Editing a nanobody against a FlgD/Vpr Ig-like domain

The starting design is a 113-residue nanobody that sits across the strands and an adjoining loop of its target, a FlgD/Vpr Ig-like domain-containing protein from a candidate division KSB1 bacterium. Nothing here has been assayed: all structures and effects on binding are a model's predictions.

Target sequence, possibly a single domain of the protein: MRYQISEQGIVSLKIYNLLGQEVKLLLEKKQAPGVYSLKWNGMNNLGLSVPSGVYFLSIEVKNDKGVVFSQIKKMTLLR

Starting design: QVQLVESGGGLVQPGRSLRLSCAASGYTISDRLMAWYRQAPGKQRELVASIYDPDLTYYADSVKGRFTISRDNGKNTVYLQMNSLKPEDTAVYYCNVLPPDYWGQGTQVTVSS

Modelled complex:
């Protein structure tokens, strides 16, 4: 999975299901502008495999002014 | 500034209908996961319906067949059509967007004789 940061800040990458429930916190750290790559292994925060289906990658960038960028990407998990 | 403003709540008799609206400002809701939640007094907030696109929706079992979630990206608005209302539908209804994880202030729906 690729994502782009155009402004420095705290980047949060999370996987959500259609119910809006957090499945996995993939990354939460300060990142500079750039293009990044990241993989999700289909496991939740407890390390358990999740079912095949539609999931959402949520991207948020925050700085001292609040959320300056957010995006969601639909993806399908096949097992 | 980002705002979600719910409207359309009110007091209605059982069996009647209401349509809730959630108007967004400060960002575009296209390509967002939008949802309606509700919270009855003394209960936890529960998901009612969610929508990503017309073919990717979810409904709680308690509202299937009675409620319909929809979106109008041109008006930057999400709707909840609530038909055949029951007293157990009484709650404050909240609009939610993800991402970012923002909430409106809610609109009261009361279903009572």
């Amino acid at each position: 999975m690729r994502y782009q940061i155009s402004e420095q800040g705290i980047v949060s990458l999370k996987i959500y299901n259609l119910l809006g429930q957090e499945v996995k916190l993939l990354l939460e750290k300060k990142q500079a502008p750039g293009v990044y790559s990241l993989k999700w292994n289909g496991m939740n925060n407890l390390g358990l495999s999740v079912p095949s289906g539609v999931y959402f990658l949520s991207i948020e960038v925050k700085n001292d002014k609040g959320v300056v960028f957010s995006q969601i990407k639909k993806m399908t998990l096949l097992r | 500034q980002v705002q979600l403003v719910e409207s359309g709540g009110g007091l209605v008799q059982p069996g009647r209908s209401l349509r809730l609206s959630c108007a967004a400002s400060g960002y575009t809701i296209s390509d967002r996961l939008m949802a309606w939640y509700r919270q009855a007094p003394g209960k936890q907030r529960e998901l009612v319906a969610s929508i990503y696109d017309p073919d990717l929706t979810y409904y709680a079992d308690s509202v299937k067949g009675r409620f319909t979630i929809s979106r109008d990206n041109g008006k930057n608005t999400v709707y909840l059509q609530m038909n055949s209302l029951k007293p157990e539908d009484t709650a404050v209804y909240y609009c939610n967007v993800l991402p970012p994880d923002y909430w409106g202030q809610g609109t009261q729906v009361t279903v009572s004789s």

Residues are numbered sequentially along each chain, not by an antibody scheme. In the binder's CDR1, Arg32 hydrogen-bonds to target Ser70, and Leu33 rests on target Leu18 and Phe56. From CDR2, Tyr52, Leu56 and Tyr58 cover a largely hydrophobic patch made of target Leu18, Leu19, Val54, Phe56 and Lys74, while Ser50 bonds to the backbone of target Leu18. Framework Leu47 also meets target Leu19. In CDR3, Leu98 lies against target Tyr16, Pro99 against the strands, and Pro100 against target Val67.

Each new design is made from the best so far, called the working design, and compared with it. Edits are always in the binder.

1. What does D31A/Y52R do, given that Asp31 in CDR1 only grazes target Ile72 while Tyr52 lies against target Phe56 and Lys74? Prediction: The modelled interface deteriorates sharply, and no reliable pose emerges. Arginine may be a poor fit because it replaces aromatic packing with a positive charge beside a lysine, though the alanine could contribute too.

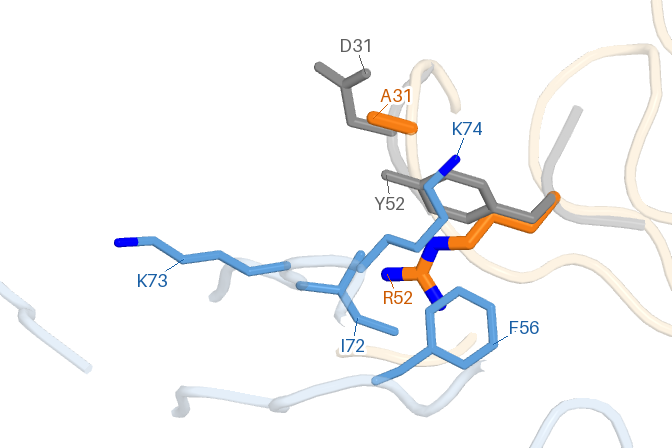
Y52R and D31A laid onto the earlier design's pose, with old side chains gray, new ones orange, and target Phe56, Ile72, Lys73 and Lys74 blue. In every panel, a dashed line is a polar contact in that particular model; the text follows the consensus of the predictions, so the two can differ.

2. Tyr58 covers target Leu18 and Leu19, and Leu98 meets target Tyr16. How does Y58I/L98S fare? Prediction: It is predicted to be very damaging. The binder cannot be placed with confidence, perhaps because both edits remove nonpolar surface from hydrophobic contacts.

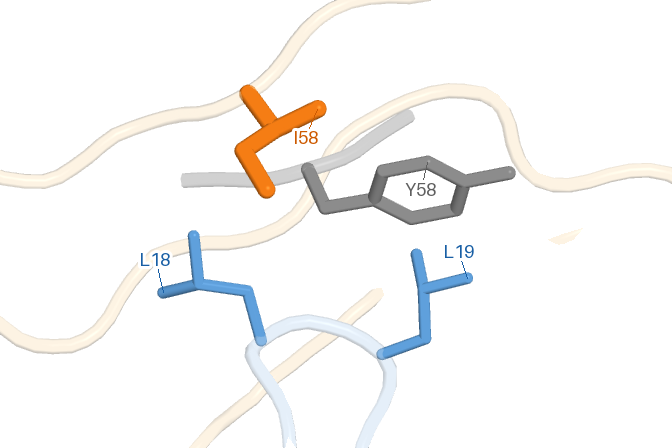
Y58I beside target Leu18 and Leu19.

3. What if Y52R/Y58D replaces both the tyrosine on target Phe56 and Lys74 and the one on target Leu18 and Leu19? Prediction: The pair is predicted to destabilize the complex greatly, leaving its geometry uncertain. Burying charged groups on this oily patch would probably be costly.

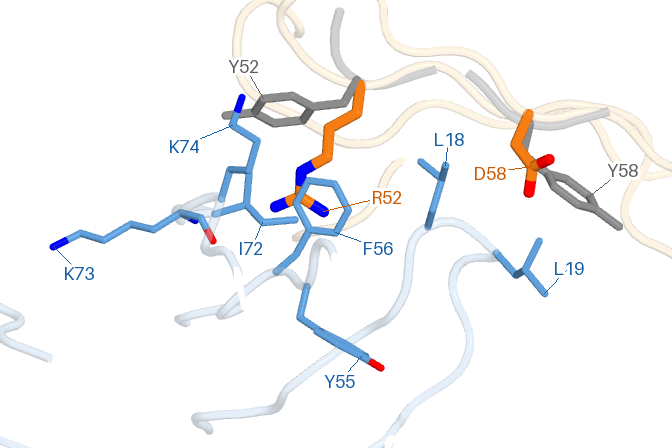
Y52R and Y58D laid onto the earlier pose, with target residues including Leu18, Leu19, Phe56 and Lys74.

4. Arg32 bonds to the backbone and side chain of target Ser70, and Tyr58 rests on the target's leucine pair. What follows from R32L/Y58A? Prediction: The modelled interface deteriorates severely, with no trustworthy pose. Leucine's side chain cannot hydrogen-bond and alanine covers little surface, so either loss might be responsible.

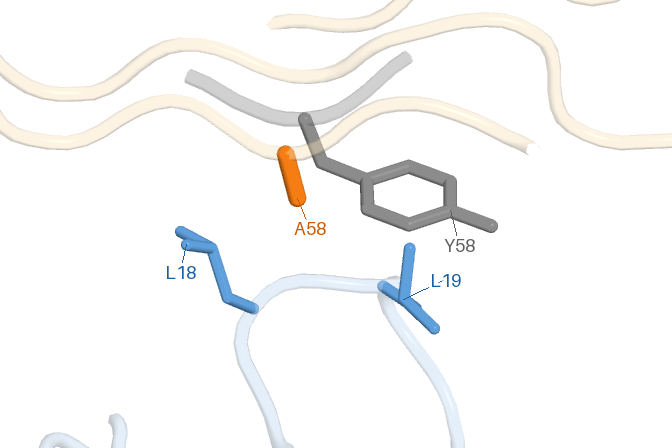
Y58A with target Leu18 and Leu19.

5. How does S50Y/Y52F affect the site where Ser50 bonds to the backbone of target Leu18 and Tyr52 meets target Phe56 and Lys74? Prediction: It is predicted to be highly damaging, and the binder finds no clear placement. Phenylalanine keeps the ring at 52, so the likelier problem is a bulky tyrosine where a small serine approaches the target's backbone.

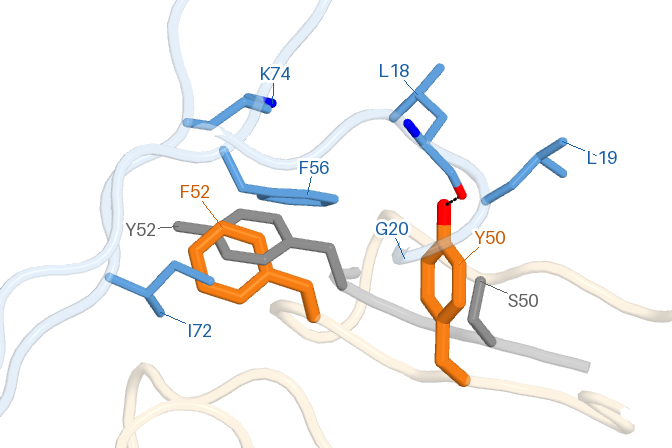
Y52F and S50Y near target Leu18, Leu19, Gly20, Phe56, Ile72 and Lys74.

6. Asp31 brushes target Ile72, and Arg32 bonds to target Ser70. What comes of D31I/R32T? Prediction: These edits are predicted to destabilize the complex strongly. There is no dependable pose to inspect, but threonine may be too short to reproduce the arginine's bonds.

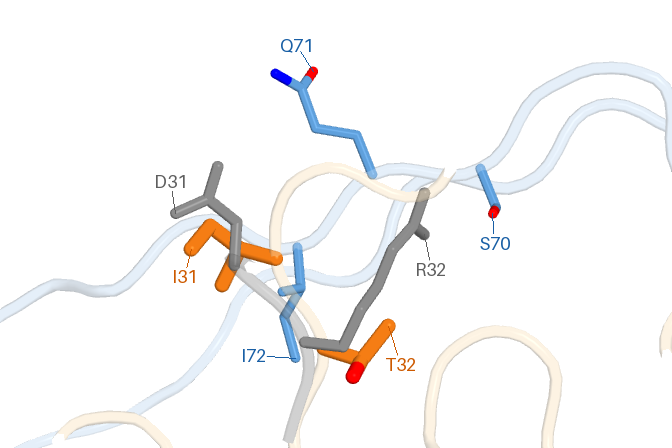
R32T and D31I with target Ser70, Gln71 and Ile72.

7. What about D31E/M34A in CDR1, where Asp31 hardly reaches target Ile72 and Met34 has no consistent contact with the target? Prediction: The modelled interface improves greatly, and this becomes the working design. Glu31 still only grazes target Ile72, and Ala34 makes no lasting contact. The gains appear in CDR3, where the Pro99 backbone bonds to target Ser70 and Pro100 meets target Glu60. A smaller residue at 34 might let the loops settle differently, but direct contacts do not explain the result, and neither edit can take sole credit.

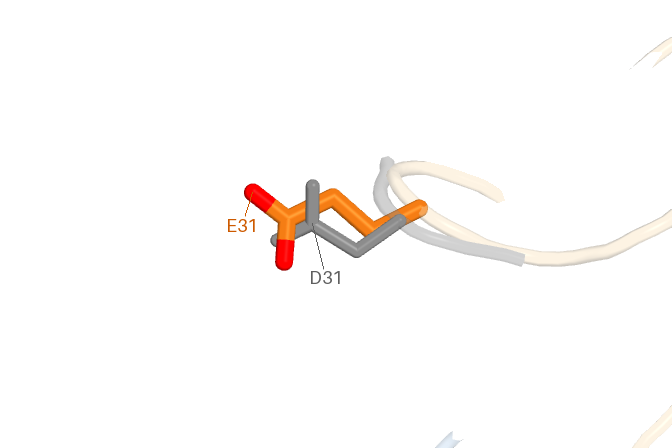
D31E, with no target residue near enough to draw.

8. Tyr52 lies on target Phe56 and Lys74, while Asp101 in CDR3 skims target Glu60. Where does Y52F/D101R lead? Prediction: The pair is predicted to be advantageous and joins D31E/M34A in the working design. Phe52 keeps the same partners, and Arg101 bonds to the backbone of target Gly20, although binder Tyr37 loses a bond to the backbone of target Leu19. The new bond, the removal of an acid near target Glu60, or the less polar ring could each help.

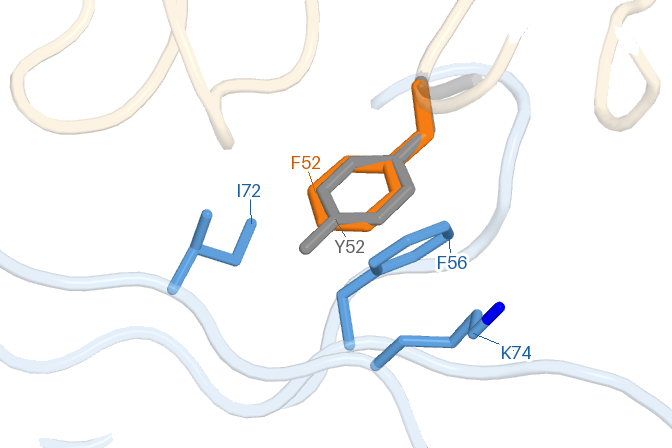
Y52F beside target Phe56, Ile72 and Lys74.

9. Arg32 and the Pro99 backbone both bond to target Ser70, and the proline nestles against target Ser58, Glu60, Gln71 and Ile72. What does R32F/P99S do? Prediction: It is predicted to be very damaging. Ser99 bonds to target Ser58 and Ser70 and touches target Ile72, but Phe32 makes only glancing contact, and Pro100 leaves target Glu60 and Ser70. The new bonds apparently cannot make up for the lost arginine and rigid proline.

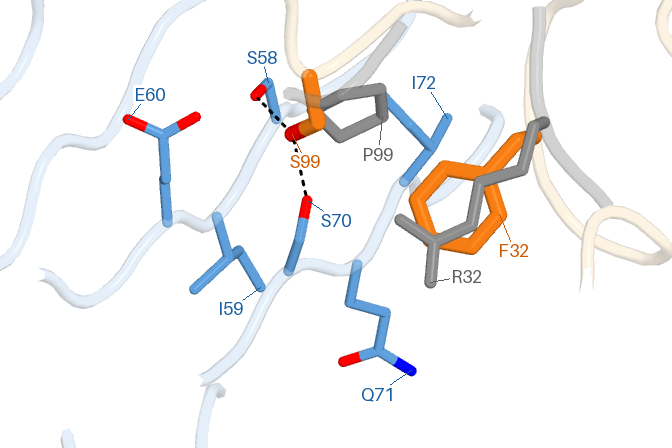
P99S and R32F with target residues including Ser58, Glu60, Ser70 and Ile72.

10. With Glu31 at the edge of target Ile72 and Leu98 against target Tyr16, how does E31I/L98N turn out? Prediction: The modelled interface deteriorates badly, and the pose is unresolved. Asparagine, like the serine in design 2, may be too polar to replace leucine against the aromatic ring.

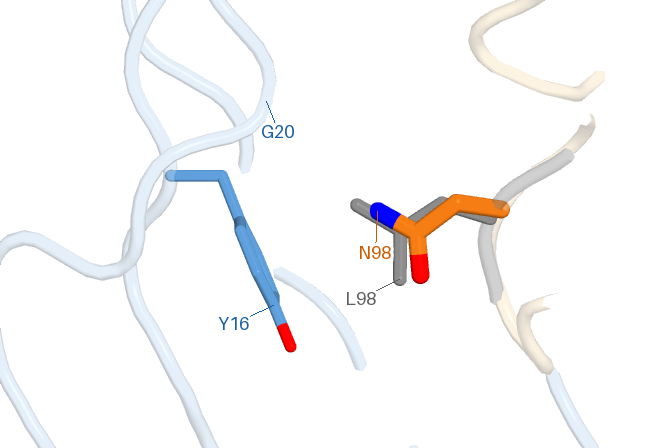
L98N near target Tyr16 and Gly20.

11. Arg32 bonds to target Ser70, and Arg101 to the backbone of target Gly20. What happens with R32Q/R101Q? Prediction: The glutamines are predicted to destabilize the complex greatly. Gln32 merely brushes target Ile72, and Gln101 target Glu60, though binder Tyr37 regains its bond to target Leu19. Hydrogen-bonding ability alone seems insufficient, so arginine's reach or charge may matter at one or both sites.

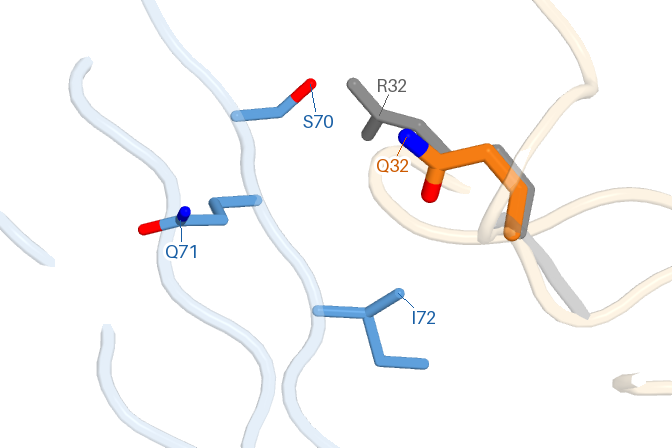
R32Q with target Ser70, Gln71 and Ile72.

12. In the working design, Asp53 of CDR2 forms a salt bridge with target Lys74, and Leu98 touches target Tyr16. What is the effect of D53N/L98M? Prediction: It is predicted to be damaging. Met98 still lies against target Tyr16, whereas Asn53 has no steady partner, which suggests that the lost charge pair is the main cost.

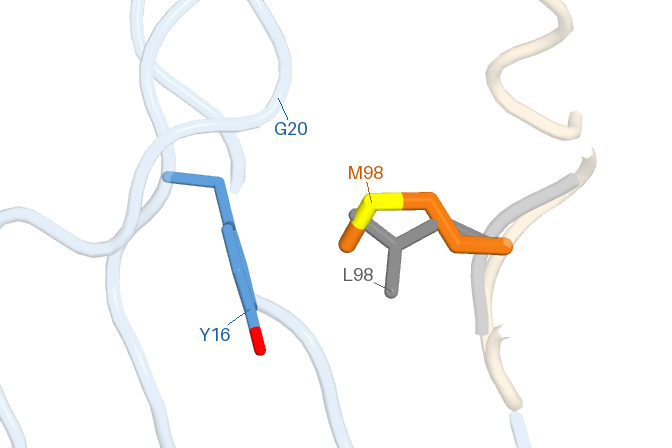
L98M beside target Tyr16 and Gly20.

13. What if Y58G/R101N replaces the ring over target Leu18 and Leu19 and the arginine bonded to target Gly20? Prediction: The modelled interface deteriorates steeply. Gly58 scarcely reaches target Leu18, Asn101 makes no stable contact, and both CDR3 prolines lose target Glu60. Removing two large side chains appears to loosen other contacts as well.

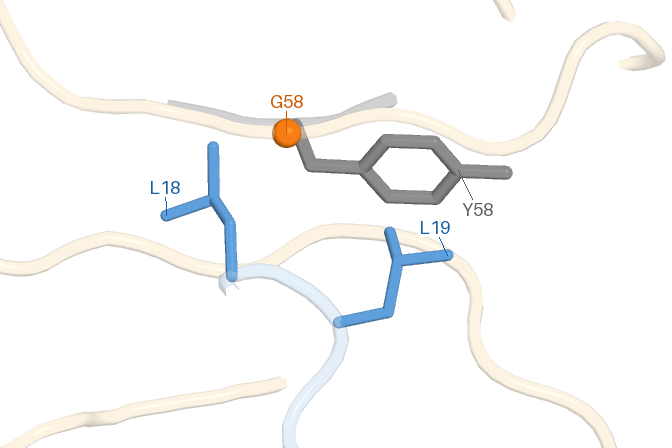
Y58G with target Leu18 and Leu19.

14. How does R32H/R101Y fare, putting rings in place of the arginines that bond to target Ser70 and Gly20? Prediction: This design is predicted to be highly damaging and yields no convincing pose. Stiff rings may be unable to position their polar groups as a flexible arginine does.

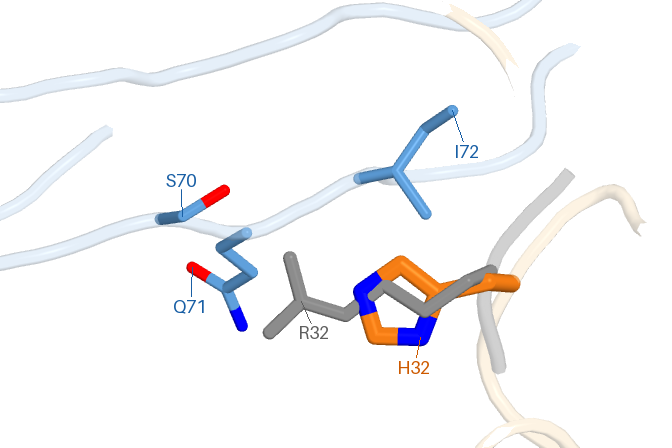
R32H near target Ser70, Gln71 and Ile72.

15. Asp53 pairs with target Lys74, and Pro100 rests on target Glu60, Val67 and Ser70. What does D53S/P100I bring? Prediction: It is predicted to destabilize the complex severely. Neither new residue holds a contact, and Pro99 loses both its packing against target Ser58 and its backbone bond to target Ser70. A shift in CDR3 probably compounds the missing salt bridge.

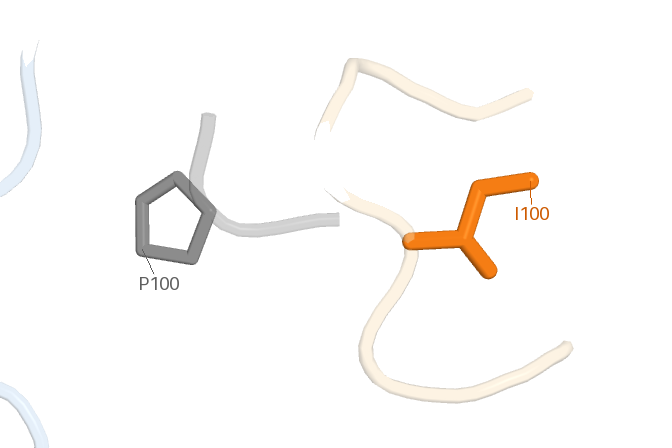
P100I with the old binder laid onto the new pose and no target residue close enough to show.

16. What results from E31M/P99T, given that Glu31 just reaches target Ile72 and Pro99 sits on the strands, bonded to target Ser70? Prediction: The modelled interface deteriorates drastically, with no secure placement. As in design 9, losing the proline may cost both its fit and its restraint on the loop, although neither design changes it alone.

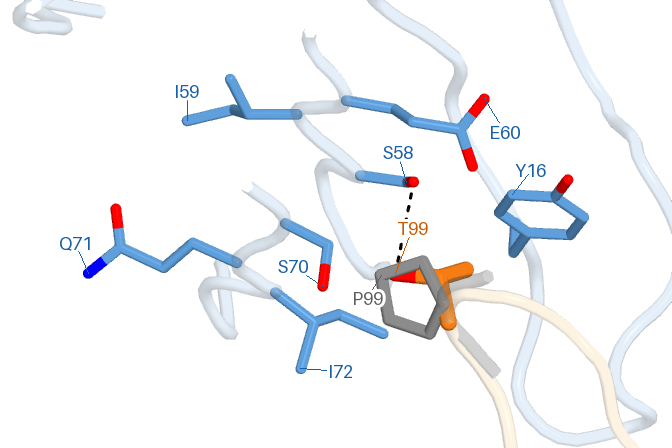
P99T among target residues including Tyr16, Ser58, Glu60, Ser70 and Ile72.

17. Binder Leu56 contacts target Leu18, Phe56 and Lys74, and its neighbour Thr57 grazes target Leu18. How does L56F/T57L compare? Prediction: It is predicted to be very damaging. The new phenylalanine meets target Val54 and Lys74 but not target Leu18 or Phe56, and Leu57 remains peripheral. Shape seems to count for more here than added hydrophobic bulk.

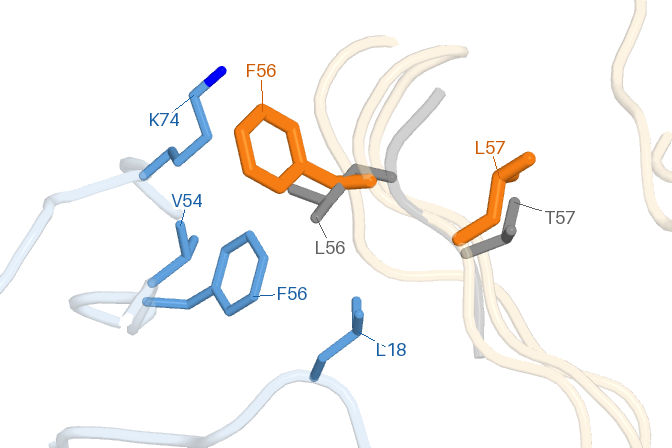
L56F and T57L with target Leu18, Val54, Phe56 and Lys74.

18. Pro99 lies on the strands around target Ser70, and Arg101 bonds to target Gly20. What about P99N/R101W? Prediction: The pair is predicted to destabilize the complex greatly, and new contacts cannot be assigned reliably. A more flexible loop and a bulky tryptophan are both plausible causes.

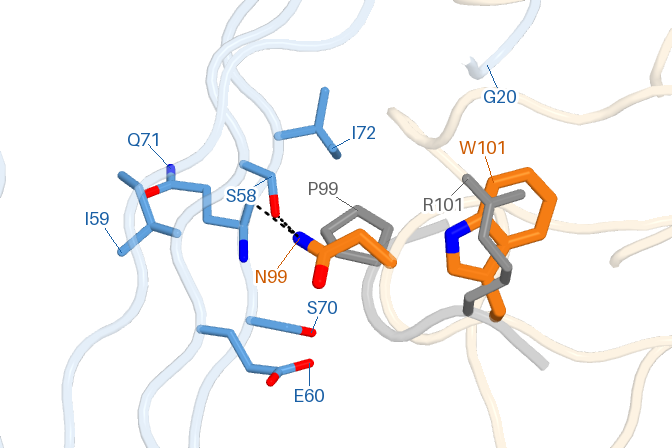
P99N and R101W with target residues including Gly20, Ser58, Glu60 and Ser70.

19. What does L56T/L98S do, with Leu56 on target Leu18, Phe56 and Lys74, and Leu98 on target Tyr16? Prediction: The modelled interface deteriorates sharply. Thr56 touches target Val54 and bonds to target Lys74, while Ser98 only skims target Gly20 and Ile72. Arg32 also loses its bond to the backbone of target Ser70. The new polar contact seems a poor exchange for the leucines' packing.

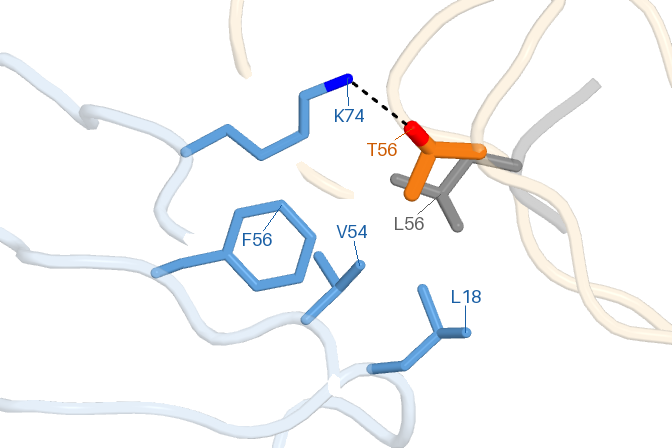
L56T beside target Leu18, Val54, Phe56 and Lys74.

The best overall is design 8, which carries D31E/M34A/Y52F/D101R. Its interface is modelled with confidence, and it is predicted to form a far better complex than the starting design.

Final design: QVQLVESGGGLVQPGRSLRLSCAASGYTISERLAAWYRQAPGKQRELVASIFDPDLTYYADSVKGRFTISRDNGKNTVYLQMNSLKPEDTAVYYCNVLPPRYWGQGTQVTVSS

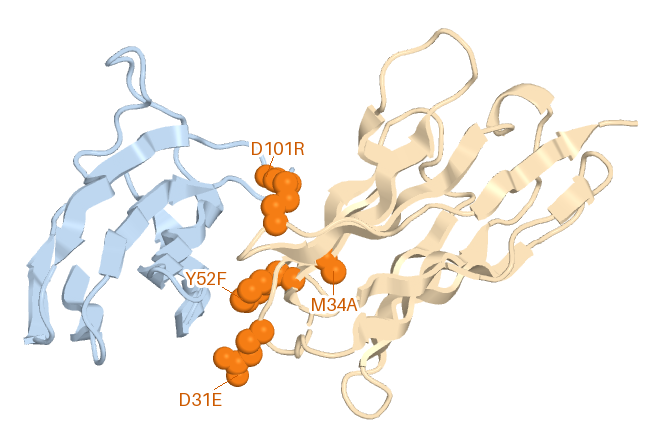
The whole final complex, with the target pale blue, the binder pale orange, and side chains that differ from the start as orange spheres.

For this target, the predictions favor a binder that covers the patch around target Leu18, Leu19 and Phe56 with well-fitted nonpolar side chains: leucines at binder positions 33, 47 and 56, and aromatic rings at 52 and 58. In CDR3, they favor Leu98 against target Tyr16, followed by the rigid Pro99 and Pro100 near target Glu60 and Ser70.

Around this packing, the preferred polar links run from Arg32 to target Ser70, from a small Ser50 to the backbone of target Leu18, from Asp53 to target Lys74, and from Arg101 to the backbone of target Gly20. Glu31 and Ala34 are favored together, apparently through an indirect effect.

Because the edits come in pairs, preferences at single positions remain inferences. With that limit, the predictions argue against putting charged or small side chains on the hydrophobic patch, adding bulk at 50 or 56, making 98 polar, neutralizing Asp53, or replacing the interface arginines or CDR3 prolines.